# A minibinder against a ParB-like nuclease domain protein

A helical tryptophan offered its broad indole ring at this site on a ParB-like nuclease domain protein from Planctomycetia, alongside loops mixing charged and nonpolar residues. All structures and binding effects described here were computed, not measured.

Target: MTQRIDRTTQRVGDRYHVWHTPRLWEQTKDYPVVEVEIASLKHLDVVCWFRDSHPATLRNVAAHFVRMQEADERIPILLDPNGQIFDGAHRVAEAMAAGKTTIRAVQLRRVPPPDEVVDSID

Starting binder, 80 residues: EVEVFDIKKYGFLGVNYKKYFGMFYIDDGDKESVERNFSEDLSVSVKKLSDDEVEVTIKEKKDGKEKTKTKKKKIEKLKQ

Structure prediction before any mutation:
Amino acid sequence: MTQRIDRTTQRVGDRYHVWHTPRLWEQTKDYPVVEVEIASLKHLDVVCWFRDSHPATLRNVAAHFVRMQEADERIPILLDPNGQIFDGAHRVAEAMAAGKTTIRAVQLRRVPPPDEVVDSID
Amino acid sequence: EVEVFDIKKYGFLGVNYKKYFGMFYIDDGDKESVERNFSEDLSVSVKKLSDDEVEVTIKEKKDGKEKTKTKKKKIEKLKQ
């Protein structure tokens, strides 16, 4: 049985830093879960998910809609030390679409080294 | 009050208890428990009993006294 390790990515220069989310949750196991105002999250108005290799076509938008429908509120999002979304963008998007004003989060106190640095996340 | 659910996309079990959330990695054939300290006053251990059930042990310190509770919980499913 092959199952992909869940991950979150950030573009850094021309490459992507990749973190495996199980490691992030292991490192934050003693952190409290807090409710944060969604309106306080940075980057809600910055393009995410979509890029030249993954443009906002009807197929790709529909796929992200499915991922939003699969989001489960029982899993908090991860925030970086500045309060930006580190993991859980689909959970935030689903919460916004549902008209929620708060979301459960765990905030990283530092950004750990990535598990991988790759040229493409496609 | 304790909630245990299968996070298949991560390959771990998720546990919610009070304000805390933790992910527990437990191999399908592993009979040993996995313990996590949620705070100086709270630890949670999970032992997988079957594909659908776990044993959860909660140790809490309150006013210098330690209480230990052990419960069997069904593993809930997330949304698709």

The tryptophan was target W25, met by binder F21 and M23. F21 also reached target I75 and P76, while binder N16 hydrogen-bonded to target R104 and the R74 backbone. Each trial modified the incumbent, the best design so far, which was initially this starting binder.

## Around target R74 and I75

According to the prediction, F5L/K77Q in trial 1 made the binder no better or worse at holding the target, and the incumbent stayed. Binder F5, on the first strand, had lain against target R74 and I75; leucine reached only R74. Binder Q77 kept its loop's backbone hydrogen bond to R74, which needs no particular side chain.

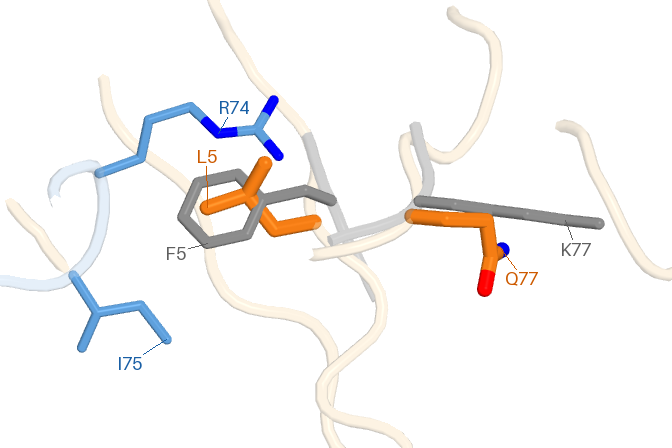
F5L and K77Q near target R74 and I75, with old side chains gray, new ones orange and target residues blue. Dashes in these pictures mark polar contacts in a single prediction; the description keeps to bonds found in a majority of the models.

Given K8L/K9E/K19R in trial 2, the model expected diminished binding and could not place the variant reliably. Binder K8 had lacked steady contacts, K9 had grazed target R4, I5 and D6, and K19 had paired backbones with target V33. Glutamate near that aspartate may have been unwelcome, but the three loop changes were inseparable.

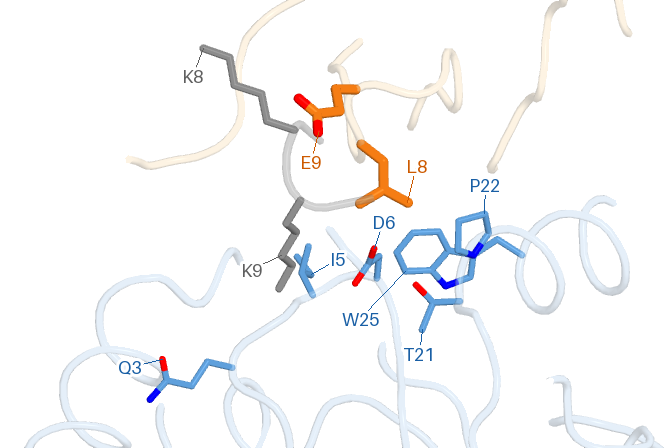
K8L and K9E with target Q3, I5, D6, P22 and W25.

For E3Y/L78I in trial 3, computed engagement fell below the incumbent's, with no dependable pose. Binder E3 had formed a salt bridge with target R74, which tyrosine cannot do. Binder L78 had rested on target D72, where isoleucine's different branching may have fitted less well.

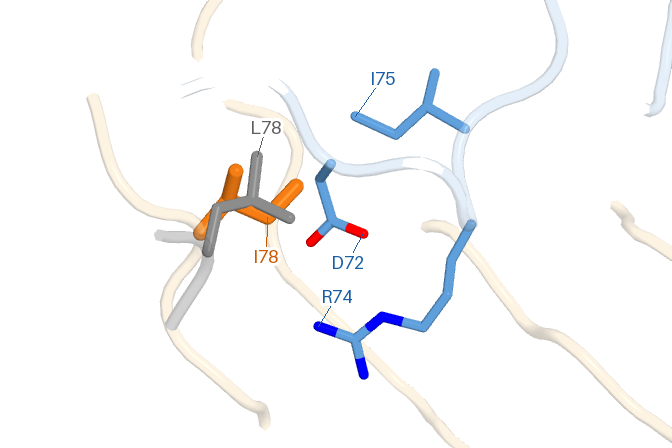
L78I beside target D72, R74 and I75.

With F5Y/N37H installed, trial 4 was predicted to be an inferior binder, its position uncertain. Tyrosine added a hydroxyl to the ring that had met target R74 and I75, possibly an awkward group to bury. Binder N37, on the fourth strand, had only brushed target K29 and D30.

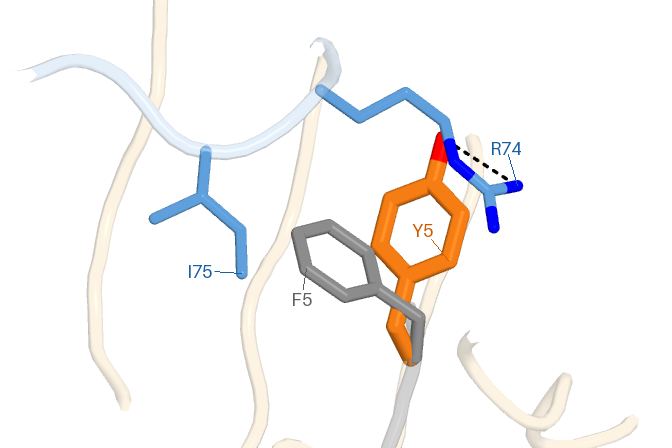
F5Y next to target R74 and I75.

Modelled engagement by the Y10R/Y20F/K79G variant, trial 5, waned, and no trustworthy complex emerged. Binder Y10 had nestled against target D6 and I75 and hydrogen-bonded to target R91, which an arginine might repel. Binder Y20 had been marginal, while K79 had hydrogen-bonded with target A71 and D72.

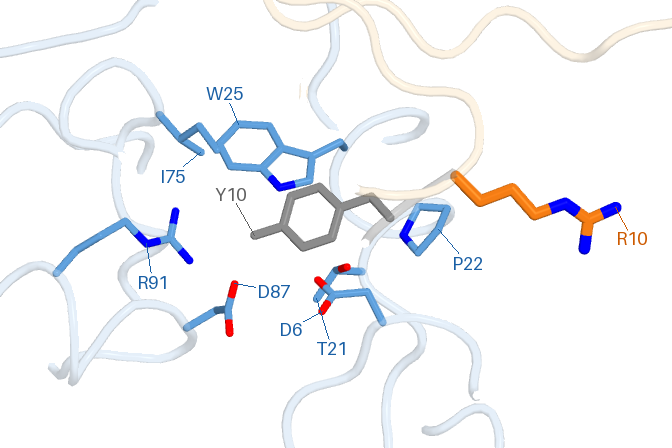
Y10R among target D6, I75, D87 and R91.

The prediction for F5W/R36Y/N37H in trial 6 was a binder about as good as the incumbent, though its pose was doubtful and it was not kept. Tryptophan enlarged the ring facing target R74 and I75. Replacing binder R36 sacrificed a salt bridge with target E26 but removed a positive charge beside target K29, effects that may have offset each other.

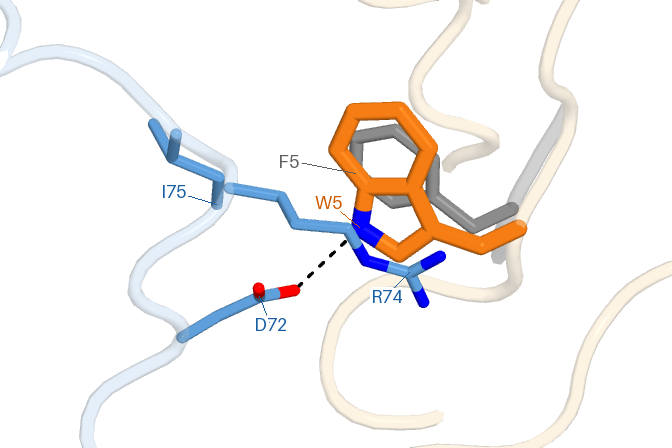
F5W with target D72, R74 and I75.

Given Y10H/N16G/K79R in trial 7, weaker binding was expected, and the placement was unreliable. Histidine shortened the ring that had reached target R91, and glycine removed the binder amide that had lain between target R74 and R104. Either could have mattered, as could arginine near target A71 and D72.

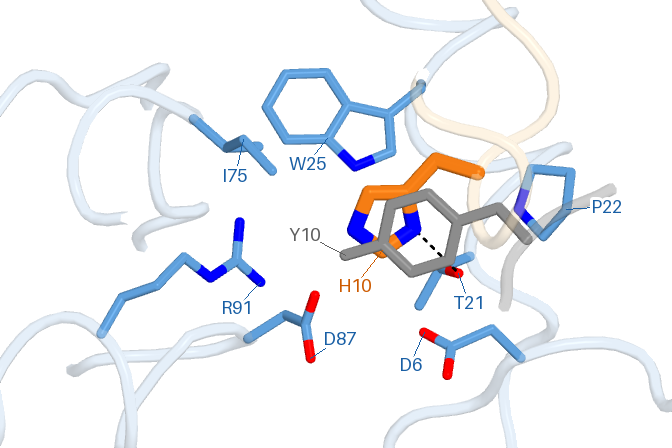
Y10H near target D6, I75, D87 and R91.

## The target's E26 to V33 stretch and neighboring surfaces

F12Y/G29I/R36K, in trial 8, raised predicted engagement greatly and became the incumbent. Binder Y12 sat on target P22 as phenylalanine had, and helical I29 made no steady contact. Binder K36 kept the salt bridge to target E26 and the packing on target K29, without arginine's close approach of like charges.

Binder Y20 also settled onto target D30 and Y31, and binder F38 onto target K29, while binder K79 lost its bond to target D72. Eased repulsion might have let this edge close, though no change was tested alone.

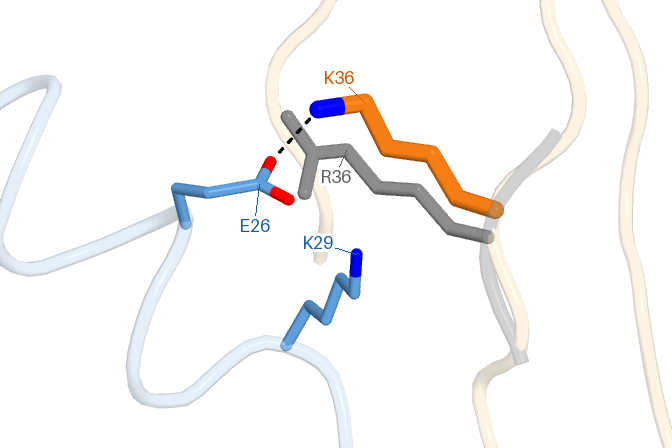
R36K beside target E26 and K29.

With E3D/Y10F/F21Q installed, trial 9 was modelled as a far inferior binder with no settled pose. Glutamine put a polar amide where the third strand's F21 had covered target W25, I75 and P76, a plausible cause. Binder E3, then resting on target R74, was also shortened, and Y10, then on target Q3, lost its hydroxyl.

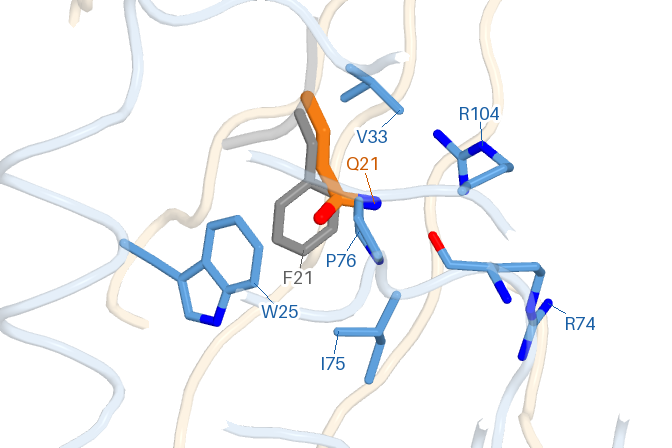
F21Q, laid onto the earlier design's pose, with target W25, I75 and P76.

Engagement by the E3Q/K19L/K36R variant, trial 10, dropped sharply in the prediction. Binder Q3 still touched target R74, but L19 traded target P32 and the V33 backbone pairing for E35 and R104. Binder R36 lacked the bridge to target E26 and brought like charge near target K29. Binder Y20 and F38 lost their packing, suggesting that the whole edge had slipped.

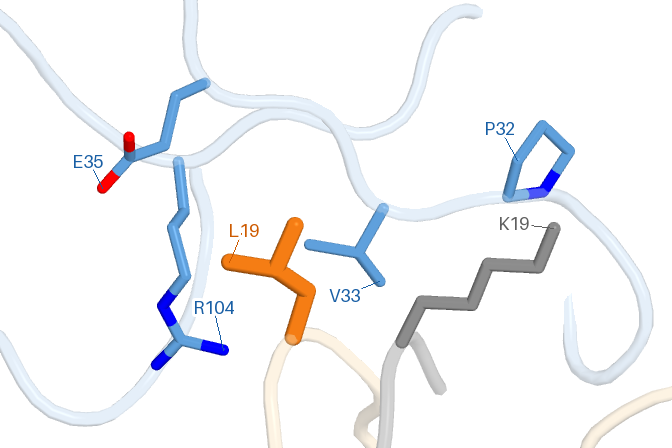
K19L with target P32, V33, E35 and R104.

According to the prediction, Y20H/K36R/E76D in trial 11 made the binder much worse at holding the target. Binder Y20 had covered target D30, Y31 and P32, whereas histidine only skimmed the loop. Binder D76 and R36 kept their salt bridges to target R74 and E26, respectively, so lost packing and arginine's renewed closeness to target K29 were the likelier costs.

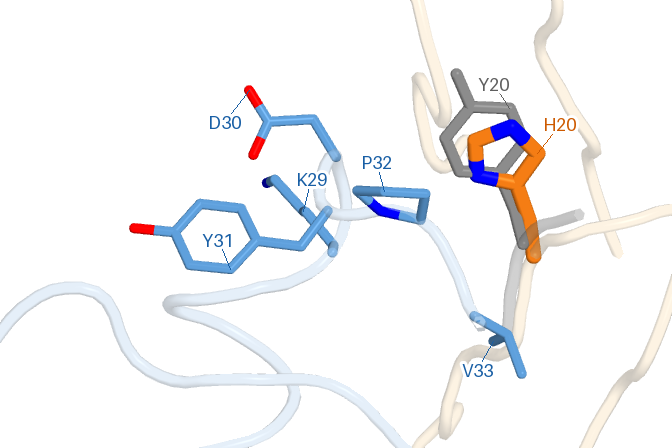
Y20H along target K29, D30, Y31, P32 and V33.

Given F5E/F21V/K36N in trial 12, the model expected greatly diminished binding and found no convincing arrangement. Glutamate put charge beside target I75, valine offered less surface to target W25, I75 and P76, and neutral asparagine could not form a salt bridge with target E26. Any of these could have contributed.

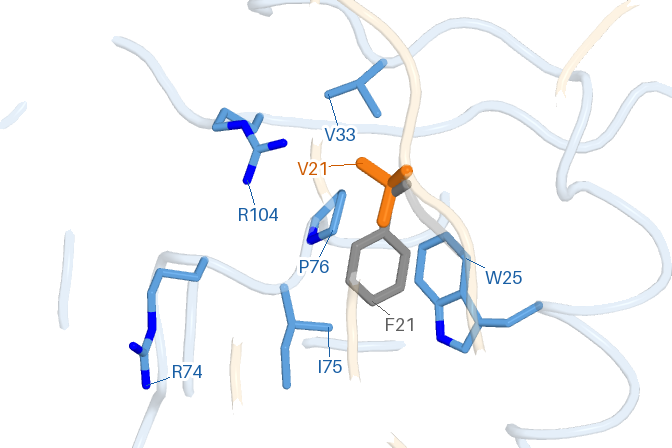
F21V, superposed on the earlier design's pose, facing target W25, I75 and P76.

## The binder's first loop and third strand

The computed effect of G11P/K73F in trial 13 was a steep fall in engagement, with the pose unresolved. Neither binder G11, in the first loop, nor K73, on the seventh strand, had steadily touched the target, so contacts did not explain it.

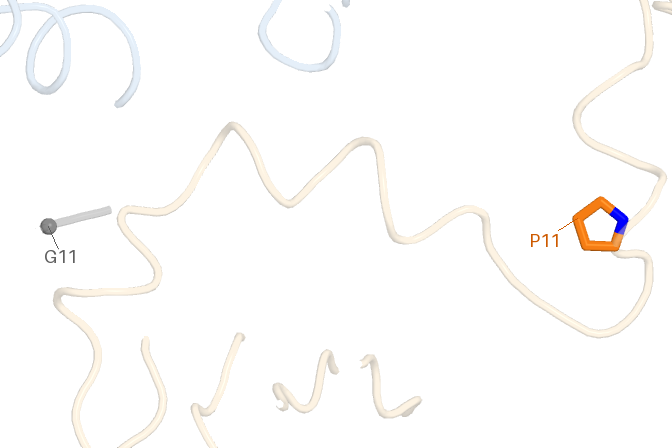
G11P, laid onto the earlier design's pose, with no target residue close enough to draw.

With F5S/D6F/Y20F installed, trial 14 was predicted to bind far less well and could not be positioned with confidence. Serine removed the ring lying on target R74 and I75, while binder D6 had made no steady contact. Binder Y20 lost its hydroxyl beside target D30, Y31 and P32, though nothing isolated that loss.

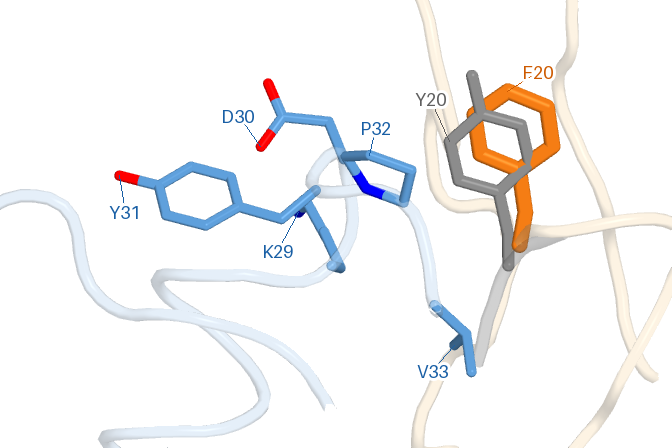
Y20F, overlaid on the earlier design's pose, near target D30, Y31 and P32.

Predicted engagement by the Y10F/Y20V/F38L variant, trial 15, waned severely, again without a reliable pose. Binder Y10 had touched target Q3, Y20 the target's D30 to P32 stretch, and F38 target K29. Trimming all three side chains probably gave up too much interface.

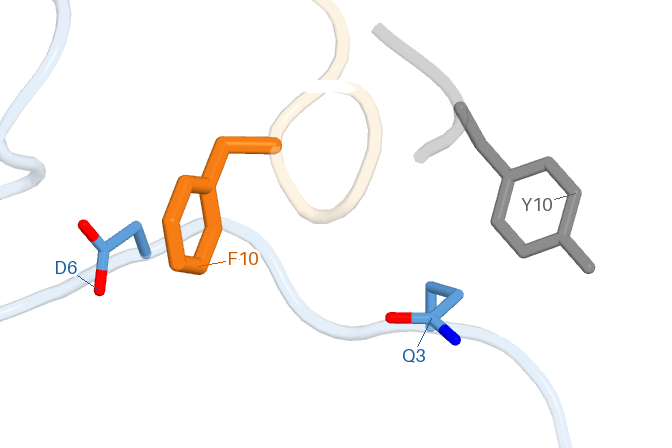
Y10F, set on the earlier design's pose, with target Q3 and D6.

In trial 16, D6N/G11P/I58V made the binder better at holding the target, by prediction, and became the incumbent. Binder N6 only grazed target D72 and R74, and P11 and V58 had no steady contacts. Removing a negative charge near D72 or stiffening the loop might have helped. Proline was evidently tolerable here, casting suspicion on K73F in trial 13.

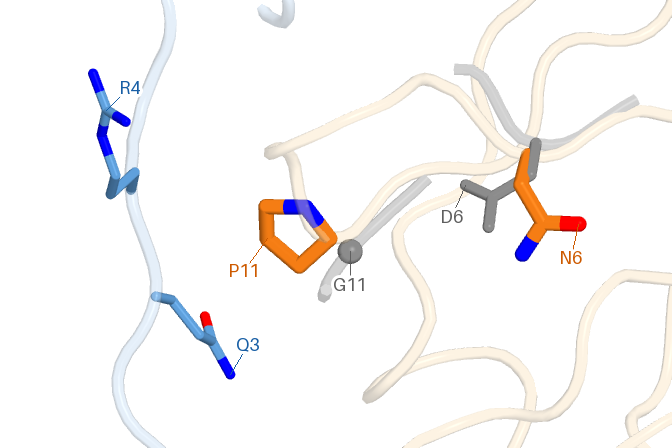
D6N and G11P with target Q3 and R4.

Given P11T/Y20G/Y25H in trial 17, much weaker binding was expected. Glycine gave up binder Y20's packing on target D30 and Y31; T11 only brushed target Q3, and binder H25 had no steady partner. Binder K19 lost its pairing with target V33, F38 left target K29, and Y10 left target D6. A new salt bridge from binder K8 to that aspartate apparently could not compensate.

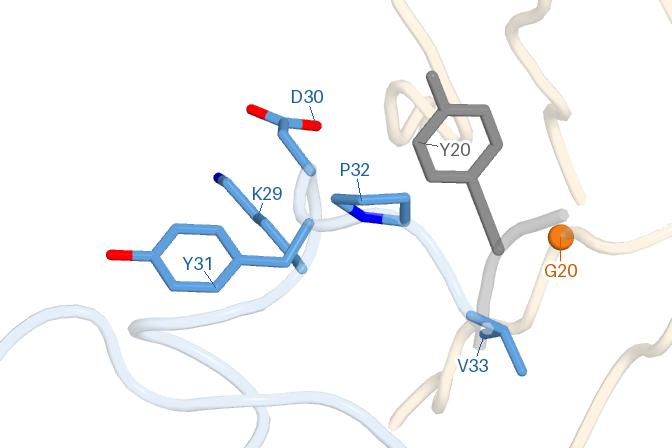
Y20G beside target K29, D30, Y31, P32 and V33.

Y25S/E40D, in trial 18, improved computed engagement and was carried forward. Neither binder position, on the third strand and in a loop respectively, touched the target steadily before or after. Binder K19 gained packing on target P32, so any benefit was presumably indirect.

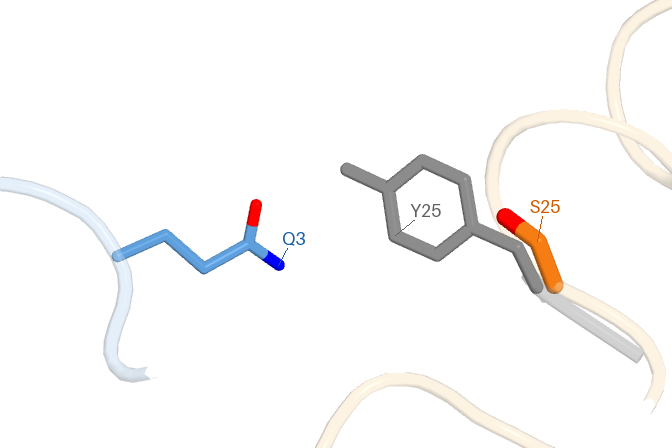
Y25S with target Q3.

## The whole interface

The best design carried D6N/G11P/F12Y/Y25S/G29I/R36K/E40D/I58V. It was predicted to bind far better than the starting binder, with a confidently modelled interface.

Final binder: EVEVFNIKKYPYLGVNYKKYFGMFSIDDIDKESVEKNFSDDLSVSVKKLSDDEVEVTVKEKKDGKEKTKTKKKKIEKLKQ

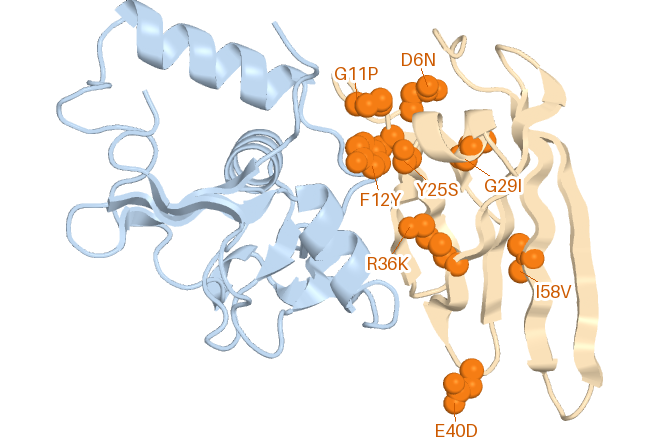
The final complex, target pale blue and binder pale orange, with side chains that differ from the start as orange spheres.

The predictions favored a nonpolar core, with binder F21 spanning target W25, I75 and P76, M23 on W25, I7 on I75, and an aromatic at position 12 on target P22. Binder position 5 suited a sizeable hydrophobe against target R74: leucine appeared tolerable, tryptophan less certainly so. Around these lay polar links from binder N16 to target R74 and R104, from binder Y10 to target D6, and from binder K8 and K9 to target E70.

Along the edge, they favored lysine at binder position 36 for target E26, Y20 on target D30 and Y31, F38 on target K29, and K19 pairing backbones with target V33. They disfavored variants that shrank F21, put a polar residue at position 5, replaced Y10 or Y20, or returned arginine to position 36. Because every trial combined changes, these remained inferred preferences rather than isolated effects.